The target was a hydrogenase maturation protease from Cellvibrionales.

Target sequence: MHFVRDTLPQTEYRKRRRAIVKIIALGNRNAGDDGAAIAAAEQLAFDTTPAPEIIFAGRPGTGLLDLLEGNEPVILLDVVQGSGKPGTITILPLSELTQRLAPTAQTSSHGFGPTEVLSLAKALGRTLPEGYFVGIEGEEFQASNAFSTALQQAFLRYVNTIQQMFSRLR

Starting minibinder sequence: DDDDDLSPEEREKKRNKFYFDFFSLRRKLRREGKLSDREERLYEVLKKYGDELAPPGDEEMTDEEWKKLVKEVEAVQ

Predicted structure:
């Protein structure tokens, strides 16, 4: 049993005490692939002891700015379109999100998302927290709680990627 | 008839699907408190190998374990 929480090694023991990392999961559980970040965050909550601080934020619009307040490192999870092939995972520092994706409006599956919000934060003079955006390219967004084949195939890598970023920050 | 001789790519695709199914069923069970009879049978099969489906990096299933998992999943479906 290599993932049994009751027998975890010193790494988990030490890292839990270093930093509280806030995970913000965006998306809509009922809109096909738009639920992938939500599902990945749920998986992390089930697999991590103690459970990380996770905010299931839905599609908060500018309310995301309030969630980014504070000194805690942040991992921001979202489903994107137009950034690559379905199932492609994108990792960006939060500080680079507006810079890297500013030429396109498609950093979120709904067209208004973290890029627009972080651009607003910069315009308002707000300091962004340390942390990462971890996105996954979606394909199917119909009213459904089922994922496309591409997302099903990429889900393990997505969860593992988020775990790696979480371990890096804490 | 040796349907266990999958290419590395085909094996990876099946592993990704088994991983997705196992964790989807586990999340459903925790969220709703129940699974259908077929879902429960599939979940119990996948649960035997759950940690190997999502290893911490070093440990992977043996070919023998893999063949057993594939056969058991097929028997449910």

All structures and binding effects described here were predicted by computation, and none was measured.

The first design combined N16A and K17Q in the binder's first helix, and was inferior to the start by the score. Binder Asn16 had lain against target Gln153 and formed hydrogen bonds with it, including one to its backbone, whereas Lys17 had only grazed target Gln152 and Gln153. The variant could not be placed reliably on the target. Alanine cannot form side-chain hydrogen bonds, a plausible cause, although the two changes were not separated.

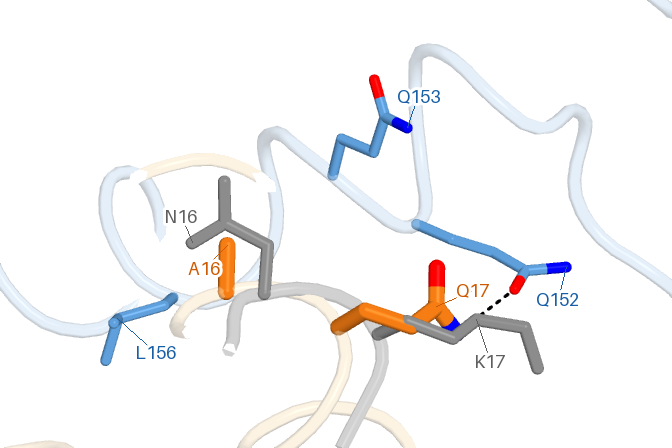
N16A and K17Q near target Gln152, Gln153 and Leu156, with old side chains in gray, new ones in orange and target residues in blue. In every panel, a dashed line is a polar contact in that particular model; the text goes by what most predictions agree on, which may be fewer bonds.

K13L with P56H was predicted to be damaging, and left the binding mode uncertain. Lys13, in the binder's first helix, had rested on target Gln153 with a backbone hydrogen bond between them, while Pro56 occupied a binder loop with no persistent target contact. Either change could have been responsible.

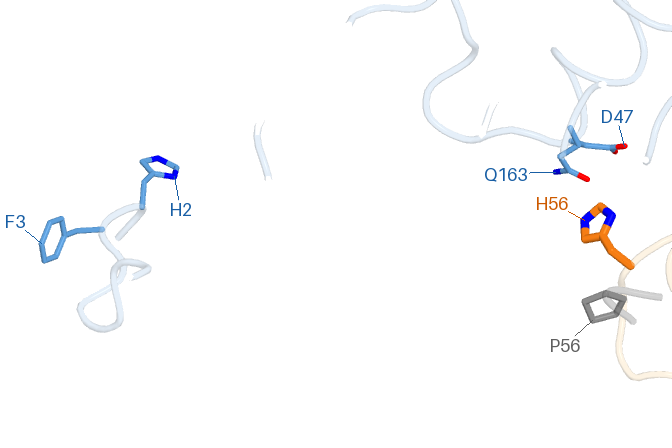
P56H with target His2, Phe3, Asp47 and Gln163.

P56A alone was predicted to be tolerated. Neither proline nor alanine engaged the target consistently, which suggested that the rigid ring was dispensable here. The starting design remained the running best.

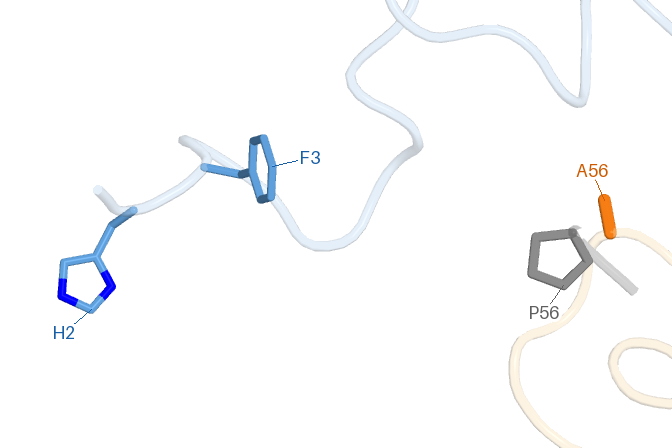
P56A with target His2 and Phe3.

With N16W, predicted affinity decreased sharply. The binder's hydrogen bonds to target Gln153 gave way to an unresolved binding mode. A bulky indole probably could not reproduce the close polar fit of the small asparagine amide.

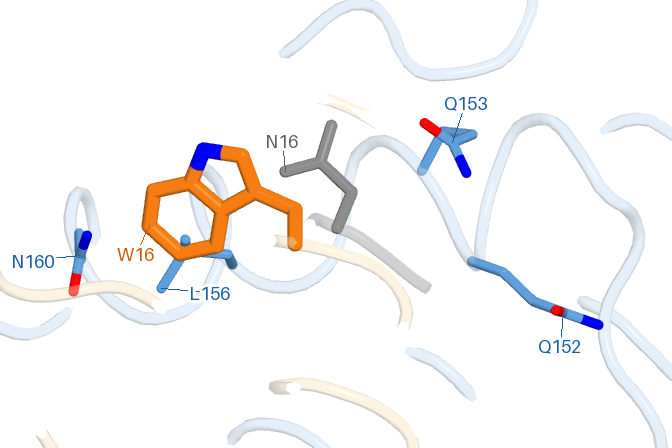
N16W, laid onto the earlier design's pose, with target Gln152, Gln153, Leu156 and Asn160.

The design carrying N16Y and R31E was far inferior by the score. Binder Arg31, in the first helix, had been close to the like-charged target Arg29, so glutamate might have relieved a repulsion. However, the Asn16 amide was removed at the same time, no dependable pose emerged, and the charge reversal could not be judged separately.

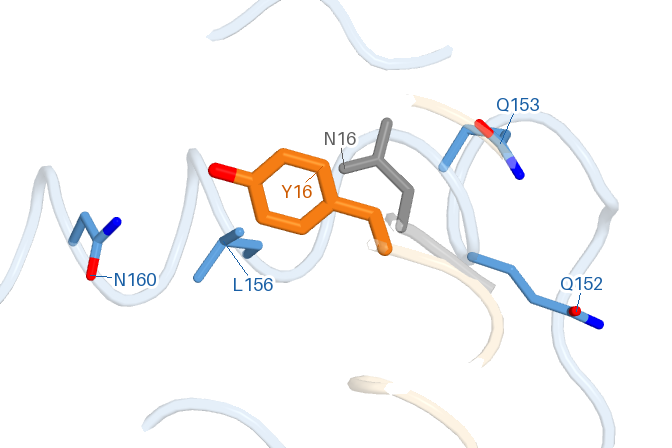
N16Y, laid onto the earlier design's pose, with target Gln152, Gln153, Leu156 and Asn160.

N16Q was predicted to be strongly damaging. Glutamine retained the amide on a side chain one methylene longer, yet the binder no longer had a well-defined position. Bonding to target Gln153 apparently depended on reach as well as on the chemical group.

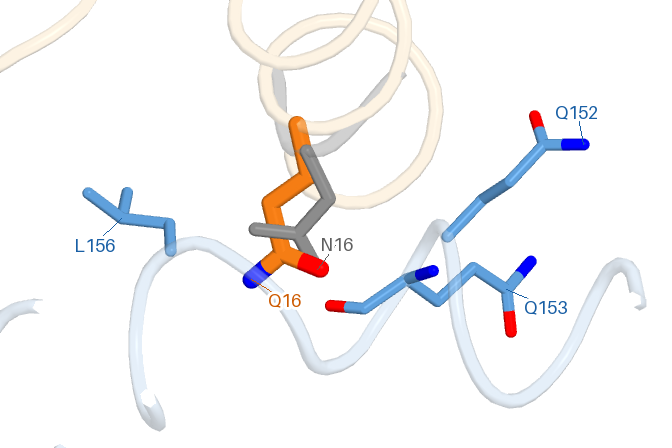
N16Q with target Gln152, Gln153 and Leu156.

Predicted affinity increased with P55S, and this design became the running best. Neither residue at this binder loop position made lasting contact with the target, although binder Tyr19 gained a hydrogen bond to target Gln43. Any effect was presumably indirect, and the local contacts did not explain it.

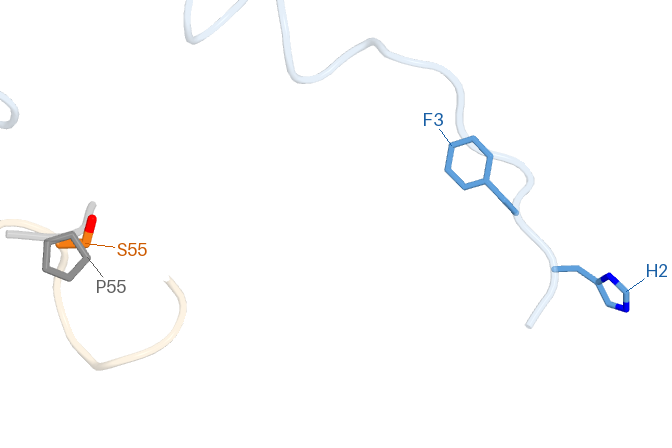
P55S with target His2 and Phe3.

R26M, made on the Ser55 background, was inferior by the score. Arg26, in the binder's first helix, had formed a hydrogen bond to target Gln43 and lain along Phe46. The methionine variant adopted a different pose, in which Met26 met target Phe112. A polar tip on this long side chain may have helped to specify the original placement.

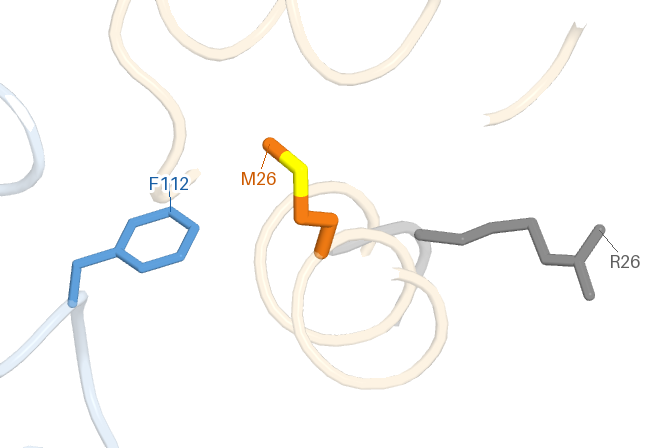
R26M with target Phe112, the old binder having been laid onto the new pose.

Y19W left predicted affinity essentially unchanged and was not retained. Like tyrosine, tryptophan at this first-helix position nestled against target Gln43, Phe155 and Leu156, but it lacked the hydrogen bond to Gln43. Binder Arg27 also gained contact with target Ala39. The site thus appeared to accept a larger ring without rewarding it.

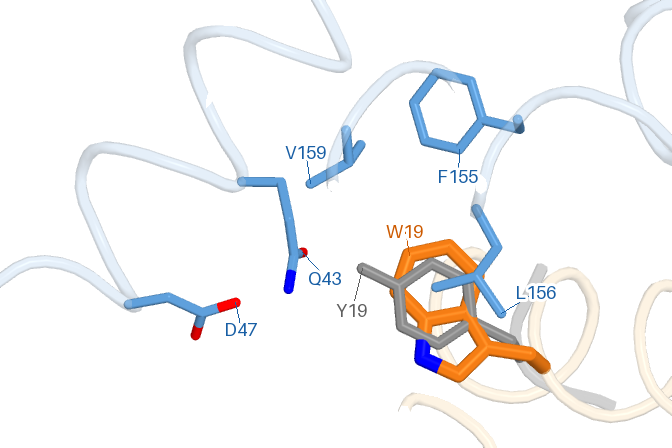
Y19W with target Gln43, Asp47, Phe155, Leu156 and Val159.

Together, K13E and N16E caused a large decrease in predicted affinity. Both binder residues that had held target Gln153 became acidic, and no reliable complex was obtained. Unlike asparagine, charged glutamate cannot donate a side-chain hydrogen bond, which may have mattered, but neither change was isolated.

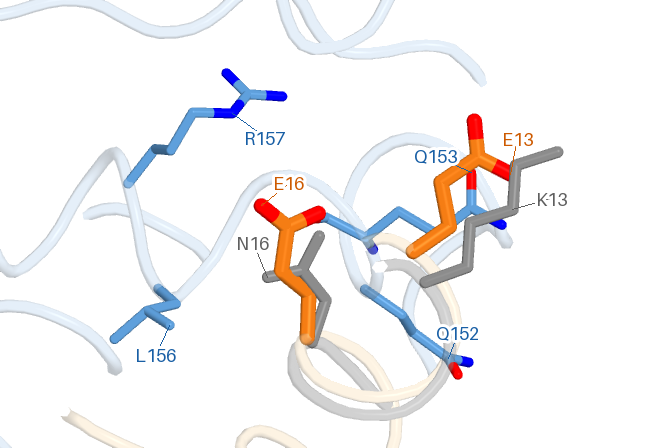
N16E and K13E with target Gln152, Gln153, Leu156 and Arg157.

N16A by itself was far inferior to the running best by the score. Without the amide that had bonded to target Gln153, the binder's placement again became uncertain. Because even a small replacement was damaging, crowding alone seemed unable to account for the sensitivity of position 16 on this background.

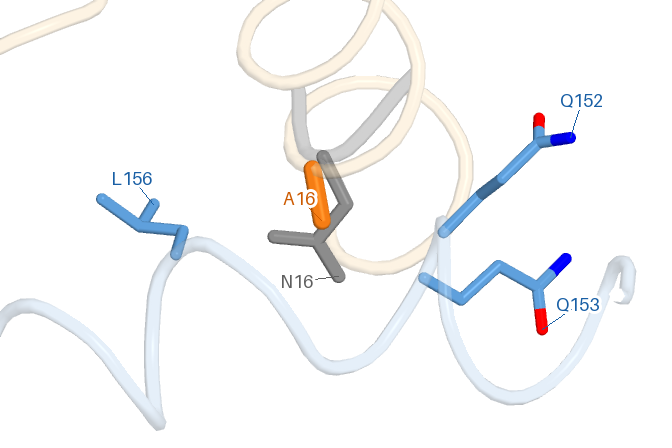
N16A with target Gln152, Gln153 and Leu156.

The pairing of R15Q and R27K, both in the first helix, was predicted to be severely damaging. Binder Arg15 had leaned on target Leu156, and Arg27 had formed a salt bridge with target Glu42 despite lying near Arg29. The variant had no convincing pose. Glutamine shortened one side chain and lysine kept the other's charge without its branched guanidinium group, but their shares of the loss were unknown.

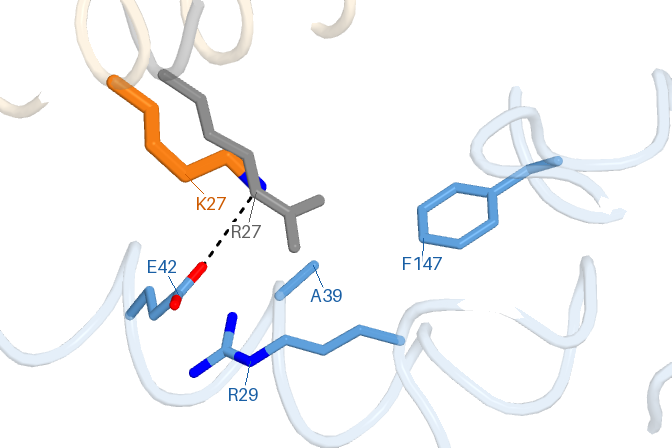
R27K with target Arg29, Ala39, Glu42 and Phe147.

Y19F was predicted to be highly advantageous and was carried into the running best alongside Ser55. Phenylalanine preserved the packing against target Gln43, Phe155 and Leu156 while giving up the hydrogen bond to Gln43. Further along the helix, binder Phe23 gained contacts with target Glu42 and Phe46, and binder Arg26 formed a salt bridge with target Asp47. Tryptophan had also lost the hydrogen bond, with no benefit, so the likeliest reading was that a compact, nonpolar ring let the helix settle more favorably.

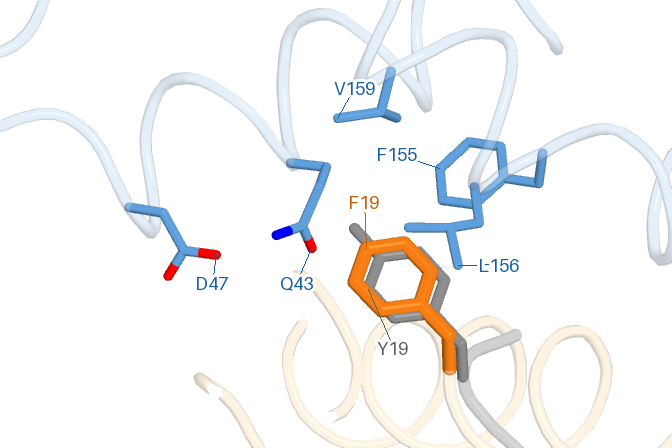
Y19F with target Gln43, Asp47, Phe155, Leu156 and Val159.

R31Y was roughly equivalent to the running best by the score and was not kept. Binder Arg31 had by then formed a salt bridge with target Glu42 while touching the like-charged Arg29. Tyrosine lay against both and formed hydrogen bonds with each. Removing an attraction and a repulsion together may have left little net difference.

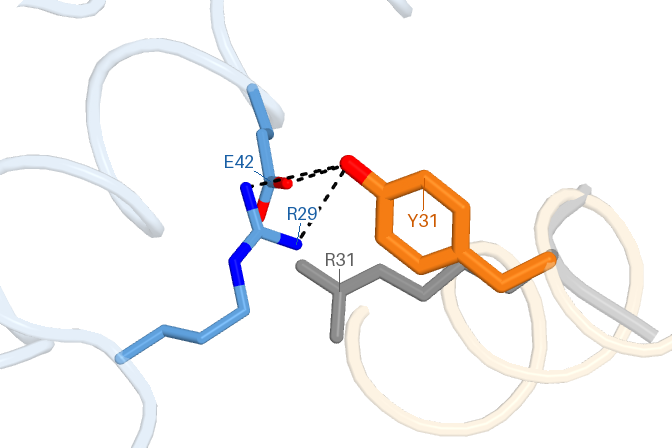
R31Y with target Arg29 and Glu42.

The combination of S24M and R26K increased predicted affinity, and both first-helix changes entered the running best. Binder Lys26 kept arginine's packing on target Phe46 and its salt bridge with Asp47, and added a hydrogen bond to Gln43. Position 24 had no regular target contact as either serine or methionine. The added bond offered one explanation and methionine's greater helix propensity another, so neither change could be credited alone.

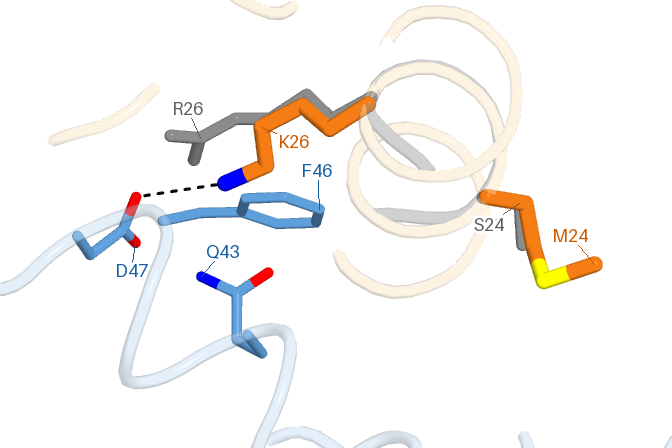
R26K and S24M with target Gln43, Phe46 and Asp47.

N16A with R31Y was predicted to be tolerated, and the running best stayed as it was. Binder Ala16 lost the bonds to target Gln153 and instead touched Leu156. Tyr31 replaced the salt bridge to target Glu42 with a hydrogen bond, and rested on Glu42 and Arg29. In contrast to the earlier Ala16 designs, the binder kept a defined pose. The changes accumulated elsewhere may have reduced its reliance on Asn16, although compensation by Tyr31 was not excluded.

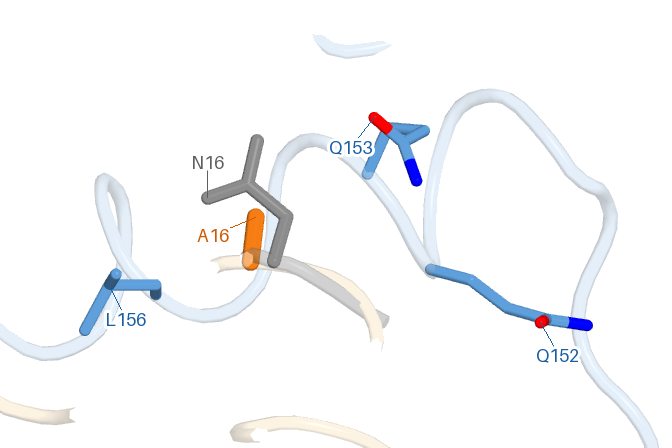
N16A with target Gln152, Gln153 and Leu156.

R30F made no appreciable difference to predicted affinity and was not adopted. Both arginine and phenylalanine at this first-helix position lay against target Phe46, suggesting that the contact needed side-chain surface more than charge.

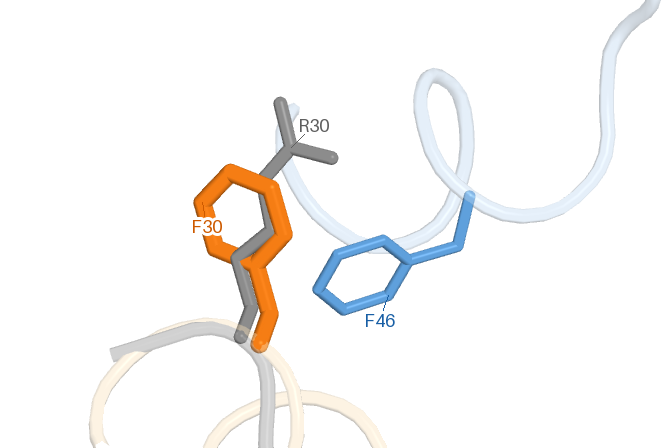
R30F with target Phe46.

The best design overall carried Y19F, S24M, R26K and P55S. It was far superior to the start by the score, and its interface was predicted with confidence.

Final sequence: DDDDDLSPEEREKKRNKFFFDFFMLKRKLRREGKLSDREERLYEVLKKYGDELASPGDEEMTDEEWKKLVKEVEAVQ

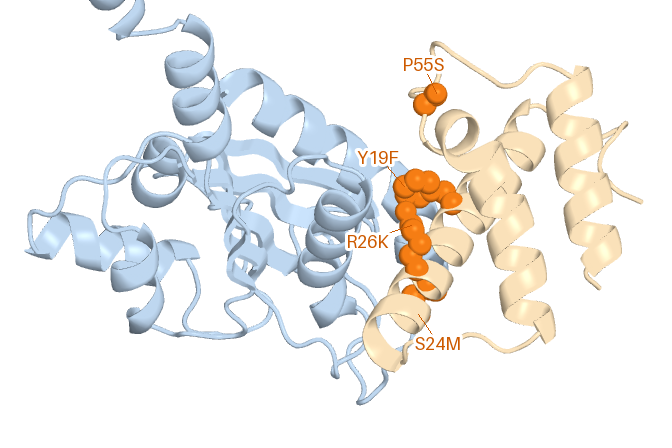
The whole final complex, with the target in pale blue, the binder in pale orange and side chains that differ from the start as orange spheres.

Taken together, the predictions favored a single binder helix with an aromatic center and polar flanks. Binder Phe19, Phe20 and Phe23 covered target Phe155 and the nearby Ala39, Glu42, Gln43, Phe46, Phe147, Gln152 and Leu156. Of these three positions only 19 was varied, and there phenylalanine was preferred to tyrosine or tryptophan. At one end, binder Lys13 and Asn16 held target Gln153, with Arg15 on Leu156. At the other, the predictions favored a long, basic residue at binder position 26 to reach target Gln43, Phe46 and Asp47, while binder Arg27 and Arg31 paired with target Glu42. Binder positions 30 and 31 accepted phenylalanine and tyrosine, respectively, without gain, and serine was preferred to proline at loop position 55.

The predictions disfavored methionine at binder position 26, the joint replacement of Arg15 and Arg27, and both paired changes involving Lys13. They also disfavored longer or bulkier residues in place of Asn16, whose removal was tolerated only as alanine, alongside Tyr31, once the rest of the interface had improved.